# Side-chain requirements of a nanobody against a 2'-5' RNA ligase

The site on the Thermanaerothrix 2'-5' RNA ligase posed a mixed chemical problem: a binder had to cover aromatic rings and loop prolines while accommodating the polar groups of histidine, threonine and glutamate. All structures and binding effects described here came from computation rather than measurement.

Target sequence: MSFAVELYFGPPAEMLVLQVWGWLAEARVSSSMRESGYRPHLSLGISDRLHLGEVVAALEQFARQYAPFPLTFSSLGVFPTPEATVYLGVTVTHFLLNFHAQFQTVFEPCTEGLWEHYRVGAWVPHCTLAFGLPSNRVPEAIAIAQRVTLPIQTQGIALGITEVSPAHSKSLRLFPLGGGAVLNPAL

Starting nanobody: QVQLVESGGGLVQAGGSLRLSCAASGSTSSIGSMGWYRQAPGKQRDFLAVISSDGSTNYADSVKGRFTISRDNAKNTAYLQMNSLKVEDTAVYYCAAWKIHAIGVDYWGQGTQVTVSS

Modelled complex:
């Protein structure tokens, strides 16, 4: 099991991403995200192990420091691994990079085995549309994803801690930005 | 962290066969896929084959029908069976591993030399 902290965004954009996941699955191009149990998100950090009590306290305090803030999805991208990932690219603002860097100052001390692609300086902010794609299916995935008009303007609204395995995800905690009660999702 | 160690490289005649092994050790529970690349001197590192934890495979067109990737999840080991070897298959062969939701290769082996003589 690995552990991720995810940034969630507002319902109109969330519903559009869910719709793209549905189109990809219905076209039999990829069901990876629709079957994952994920909610549409950006991953801020992933680690092999997590000190859960410490991170819950740290993220509750961290989330209180930030109001919901603008996010823009402005591109389609590919991580061109042999089992490729197709994603919505996020407009990279100074605010977003600083938010991520400040997040890492509180997250990294609570972790063991922080994933290198999520470190400051290595982070490519993205919302996954499909993963595990054979390279020859990438053009079709892009063609389907292009049905969405870009840019999409939304807001980051909450953080979540997710337990992640190869086949499944499970939400553990939710922290609304601007401060609210720490929420334990029904299990 | 994960360490990858390749074995099974060496010298072989054209038309011959070799089997490469890649053993993963360390924090292996985060590994999703394992795969093989190769690099000839002065060339880019080329993808060959990948196998997921559920056994699904994908191959580069250049090796389909000649190379077979397999995996033993209990041993955290991937294998590359290479048949009908050609001189152009001469390269350093690298094992690769990806974490789940990979952005790129997360771990590389140090490589094993394969030399195919005419």

Numbering ran sequentially along each chain, and residues are the binder's unless assigned to the target. Initially, S33 in CDR1 hydrogen-bonded to target E83, while F47, V50 and W98 surrounded target P82. CDR3 supplied the remaining contacts. Each variant was built on the template, the best design up to that point.

## 1. S27V + D106N

S27V + D106N yielded a binder predicted to grip the target less firmly than the starting template. In CDR1, position 27 exchanged a marginal contact with target D48 for one with target R49. In CDR3, position 106 lost its charge but still grazed target H117, and I100 lost contact with target W115. Neither mutation was kept.

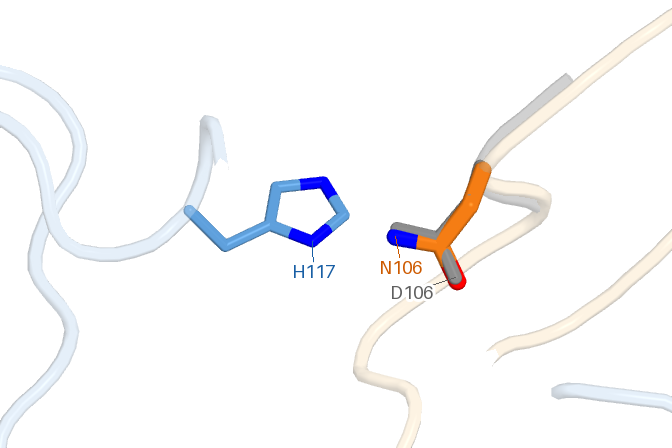
D106N beside target H117, with the old side chain gray, the new one orange and target residues blue. The close-ups each come from a single predicted structure, whose polar contacts are dashed; the text goes by what most predictions agree on, which may be fewer bonds.

## 2. I103Q + G104M

Adding I103Q + G104M was expected to tighten binding, and the pair entered the template. In CDR3, Q103 retained isoleucine's contacts with target F79 and H117 but gave up target Y118 and H126. M104 lay against target H117, which glycine had only brushed. Covering this ring may have helped, although neither mutation was tested alone.

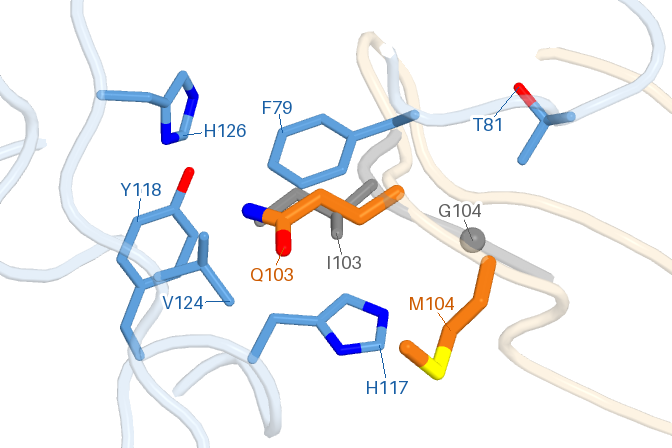
I103Q + G104M with target F79, H117, Y118 and H126.

## 3. K99I + H101W

With K99I + H101W, modelled binding came out weaker, so the template stood. Position 99 stayed against target W115. W101 kept histidine's contacts with target Y38 and F131 and added target I46, W115, V164 and S165. Contacts around target P82 and E83 were redistributed, and I100 left target W115, suggesting that the larger interface required an unfavorable shift.

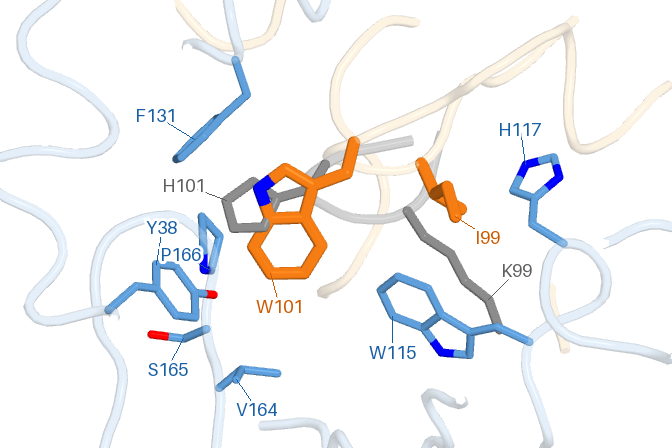
K99I + H101W with target Y38, W115, F131 and V164.

## 4. K99P + I100M

There was reason to expect much weaker binding from K99P + I100M, which was discarded. P99 still met target W115, but M100 lost target W115 and V164, keeping only target S165 and P166. D106 gained contact with target H117. Proline may have constrained CDR3 unfavorably at 99, or flexible methionine may have fitted poorly.

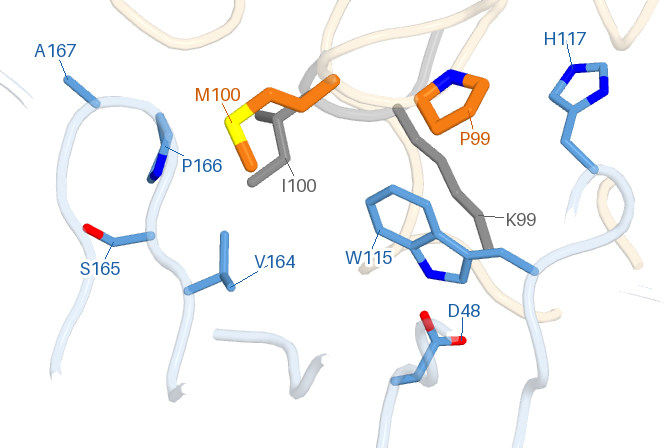
K99P + I100M with target W115, V164, S165 and P166.

## 5. I100G + Q103Y

I100G + Q103Y gave a binder predicted to hold the target far less firmly than the template, which was retained. Glycine surrendered isoleucine's packing against target W115 and V164 to P166, and may have loosened the loop. Y103 reached only the partners glutamine already had, while W98 lost target P82.

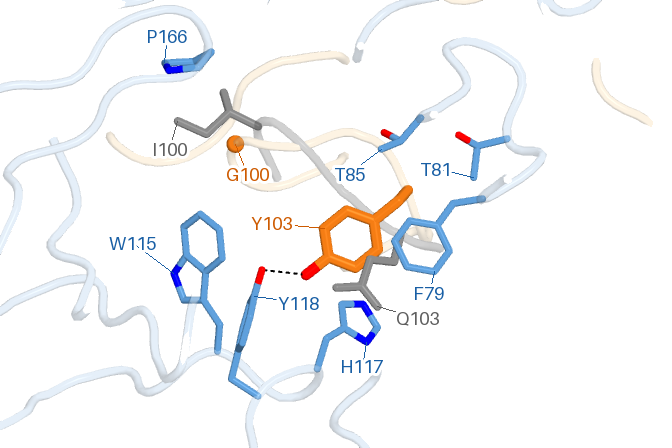
I100G + Q103Y with target F79, W115, H117 and P166.

## 6. W98F + I100P

Introducing W98F + I100P was predicted to make binding tighter, and both were carried forward. The smaller F98 ring preserved contact with target T81 and P82. P100 kept target W115 but relinquished target V164 to P166. The contacts did not explain the gain, though proline may have stabilized a suitable CDR3 conformation.

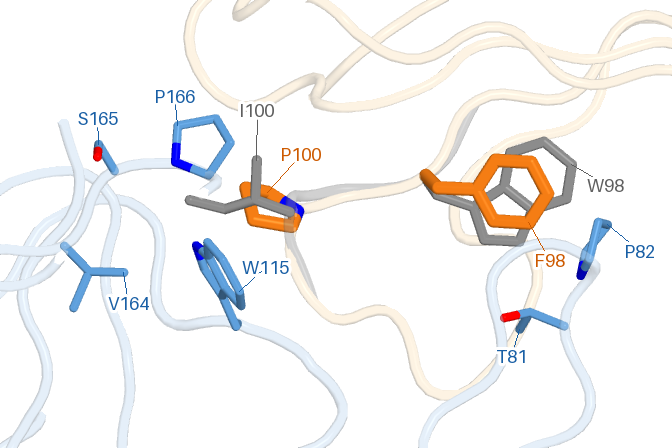
W98F + I100P with target T81, P82, W115 and P166.

## 7. S53N + P100K

With S53N + P100K, computed binding was weaker than for the template, and the pair was dropped. In CDR2, N53 lost serine's faint contact with target P166. K100 left target W115 to lie against target S165 and P166, hydrogen-bonding to their backbone. These bonds may not have repaid the loss of proline's rigidity and packing.

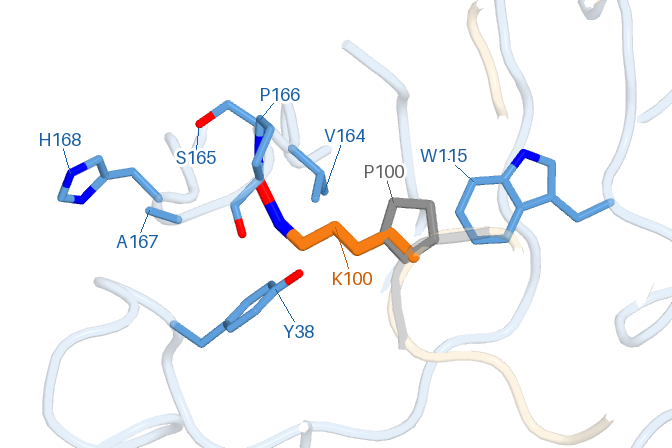
P100K with target W115, S165 and P166.

## 8. F98W + M104F

F98W + M104F was expected to weaken binding and was not adopted. Restored W98 touched target P82 but no longer target T81, while F104 rested on target H117 as methionine had. The result was consistent with a better fit for phenylalanine at 98, without isolating that effect.

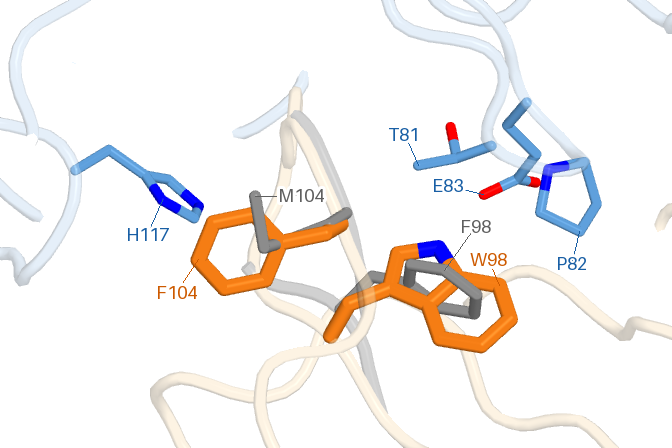
F98W + M104F with target T81, P82 and H117.

## 9. S53R + F98P

S53R + F98P yielded a binder with a far weaker predicted grip, leaving the template unchanged. The nanobody could not be placed reliably, so its new contacts were unknown. Removing the ring that covered target T81 and P82 was one plausible cause, and introducing a charge near target P166 was another.

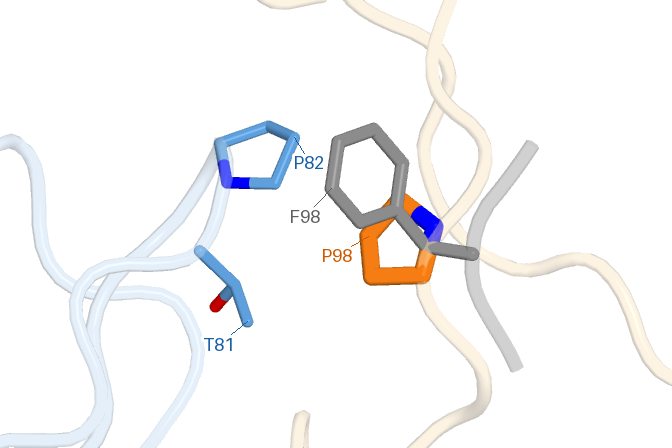
F98P with target T81 and P82.

## 10. S33H + S52T

Adding S33H + S52T was expected to weaken binding greatly, and neither was retained. In the template, S33 hydrogen-bonded to target E83, which S52 in CDR2 just reached. No dependable binding geometry emerged for the variant, so crowding of this glutamate by the larger side chains remained a conjecture.

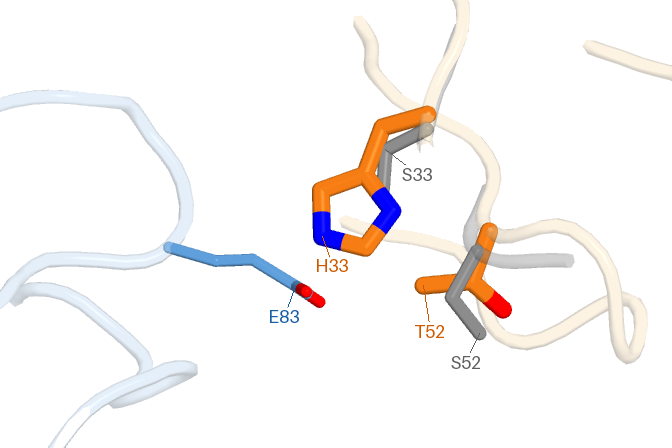
S33H + S52T with target E83.

## 11. S53W + M104Y

With S53W + M104Y, predicted binding came out stronger, and this variant became the template. W53 covered target P166 and A167, where serine had made little contact. Y104 preserved packing against target H117 and added a hydrogen bond to it, while S52 gained one to target E83. Either mutation, or both, could have supplied the benefit.

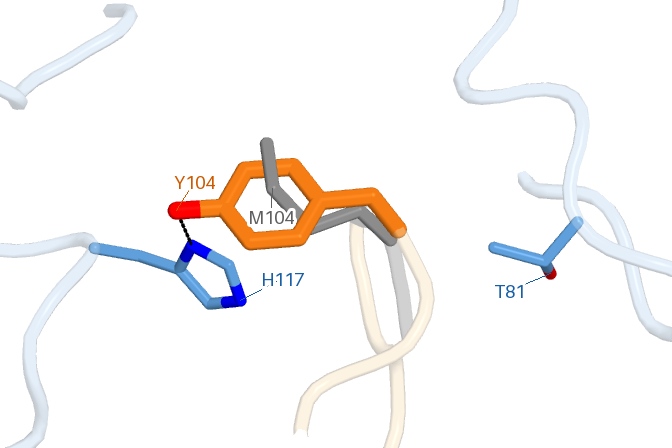
M104Y with target T81 and H117.

## 12. W53R + Q103F

There was reason to expect far weaker binding from W53R + Q103F, so the template stood. R53 abandoned target P166 and A167 without finding a stable partner, and the bond from S52 to target E83 disappeared. F103 added target Y118 and H126 to glutamine's contacts, but this wider nonpolar coverage apparently could not compensate.

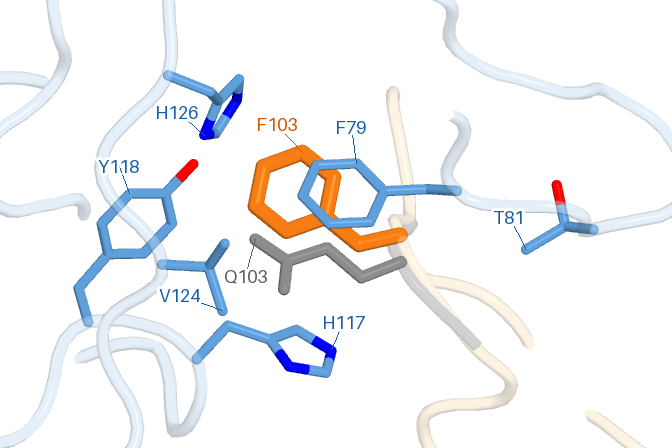
Q103F with target F79, H117, Y118 and H126.

## 13. Q103Y + Y104G

Q103Y + Y104G produced a binder modelled to grip much less firmly than the template, and it was set aside. Y103 added contacts with target V124 and H126, including a hydrogen bond to the former's backbone. G104, however, lost both packing and hydrogen bonding with target H117, which may have outweighed those additions.

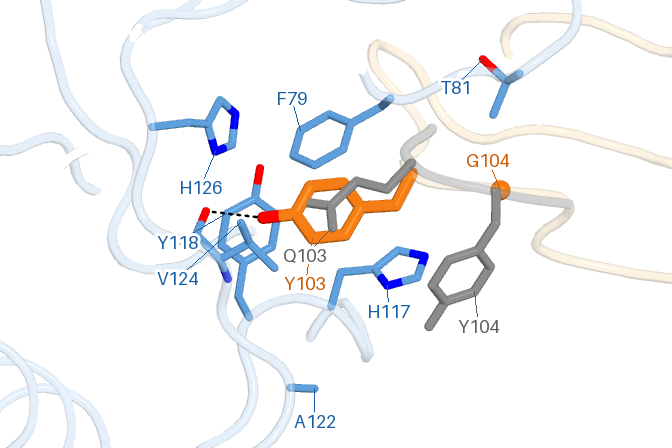
Q103Y + Y104G with target F79, H117, V124 and H126.

## 14. F98Q + A102V

Introducing F98Q + A102V was predicted to make binding much weaker, and both were discarded. Q98 hydrogen-bonded to target T81 but lost target P82. Whereas A102 had skimmed target F79, T81 and T85, valine pressed against target W115 and H117. H101 lost target Y38 and Y104 lost its hydrogen bond, suggesting a displaced CDR3.

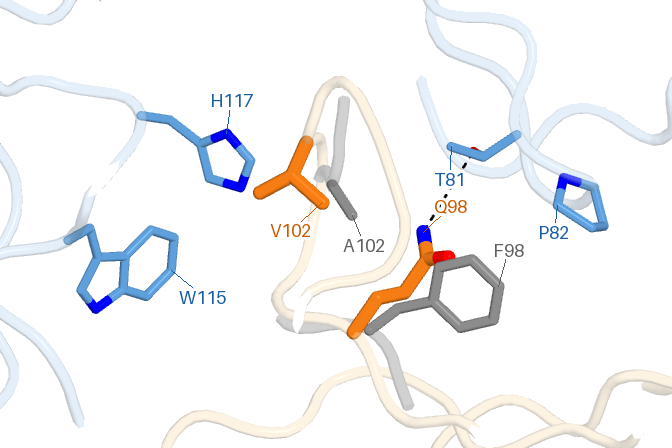
F98Q + A102V with target T81, P82, W115 and H117.

## 15. A102Y + Y104F

With A102Y + Y104F, computed binding fell below that of the template, which was kept. Y102 contacted target T81 and hydrogen-bonded to the side chain and backbone of target E83, while N58 bonded to the backbone of target P82. However, F98 lost target T81, and F104 lacked the hydroxyl for bonding to target H117. These losses may have dominated.

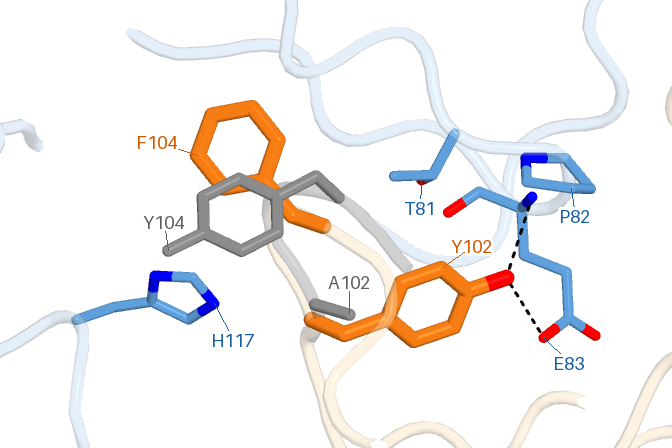
A102Y + Y104F with target T81, P82, E83 and H117.

## 16. S33H + N58W

S33H + N58W was expected to weaken binding sharply and was rejected. S33 had bonded to target E83, and N58 in CDR2 had lightly touched target P82 and P134. The variant's placement was too uncertain to assign contacts. Its resemblance to variant 10 cast suspicion on S33H, although that mutation was never isolated.

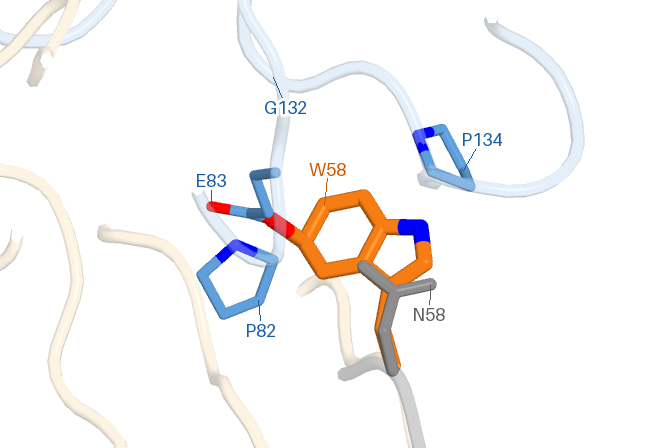
N58W with target P82, E83 and P134.

## Final design and interface preferences

Variant 11 was the best design overall, with far stronger predicted binding than the start and a confidently modelled interface. It carried S53W + W98F + I100P + I103Q + G104Y.

Final sequence: QVQLVESGGGLVQAGGSLRLSCAASGSTSSIGSMGWYRQAPGKQRDFLAVISWDGSTNYADSVKGRFTISRDNAKNTAYLQMNSLKVEDTAVYYCAAFKPHAQYVDYWGQGTQVTVSS

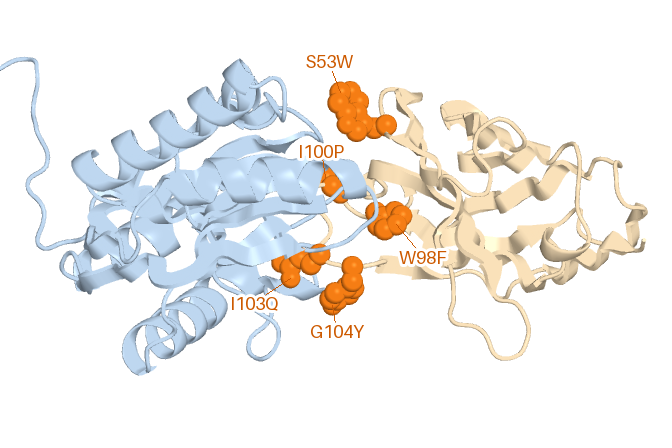
The final complex, with the target pale blue, the binder pale orange and side chains that differ from the start as orange spheres.

Because mutations came in pairs, preferences at single positions remained inferences. The predictions favored nonpolar cover for the target's prolines: F47, V50 and F98 around target P82, and W53 over target P166 and A167. They also favored small hydroxyl-bearing residues, S33 and S52, bonded to target E83.

Within CDR3, the preferred arrangement placed K99 and rigid P100 against target W115, H101 against target Y38 and F131, and a small alanine at 102. Polar Q103 lay against target F79 and H117, while Y104 and D106 both hydrogen-bonded to that histidine.

The predictions disfavored variants with histidine at 33, arginine at 53, a nonaromatic residue at 98, greater bulk at 101 or 102, or an aromatic ring at 103. Several of these added contacts while sacrificing others, so the favored course was to extend the interface only while preserving its hold on target P82, E83, W115 and H117.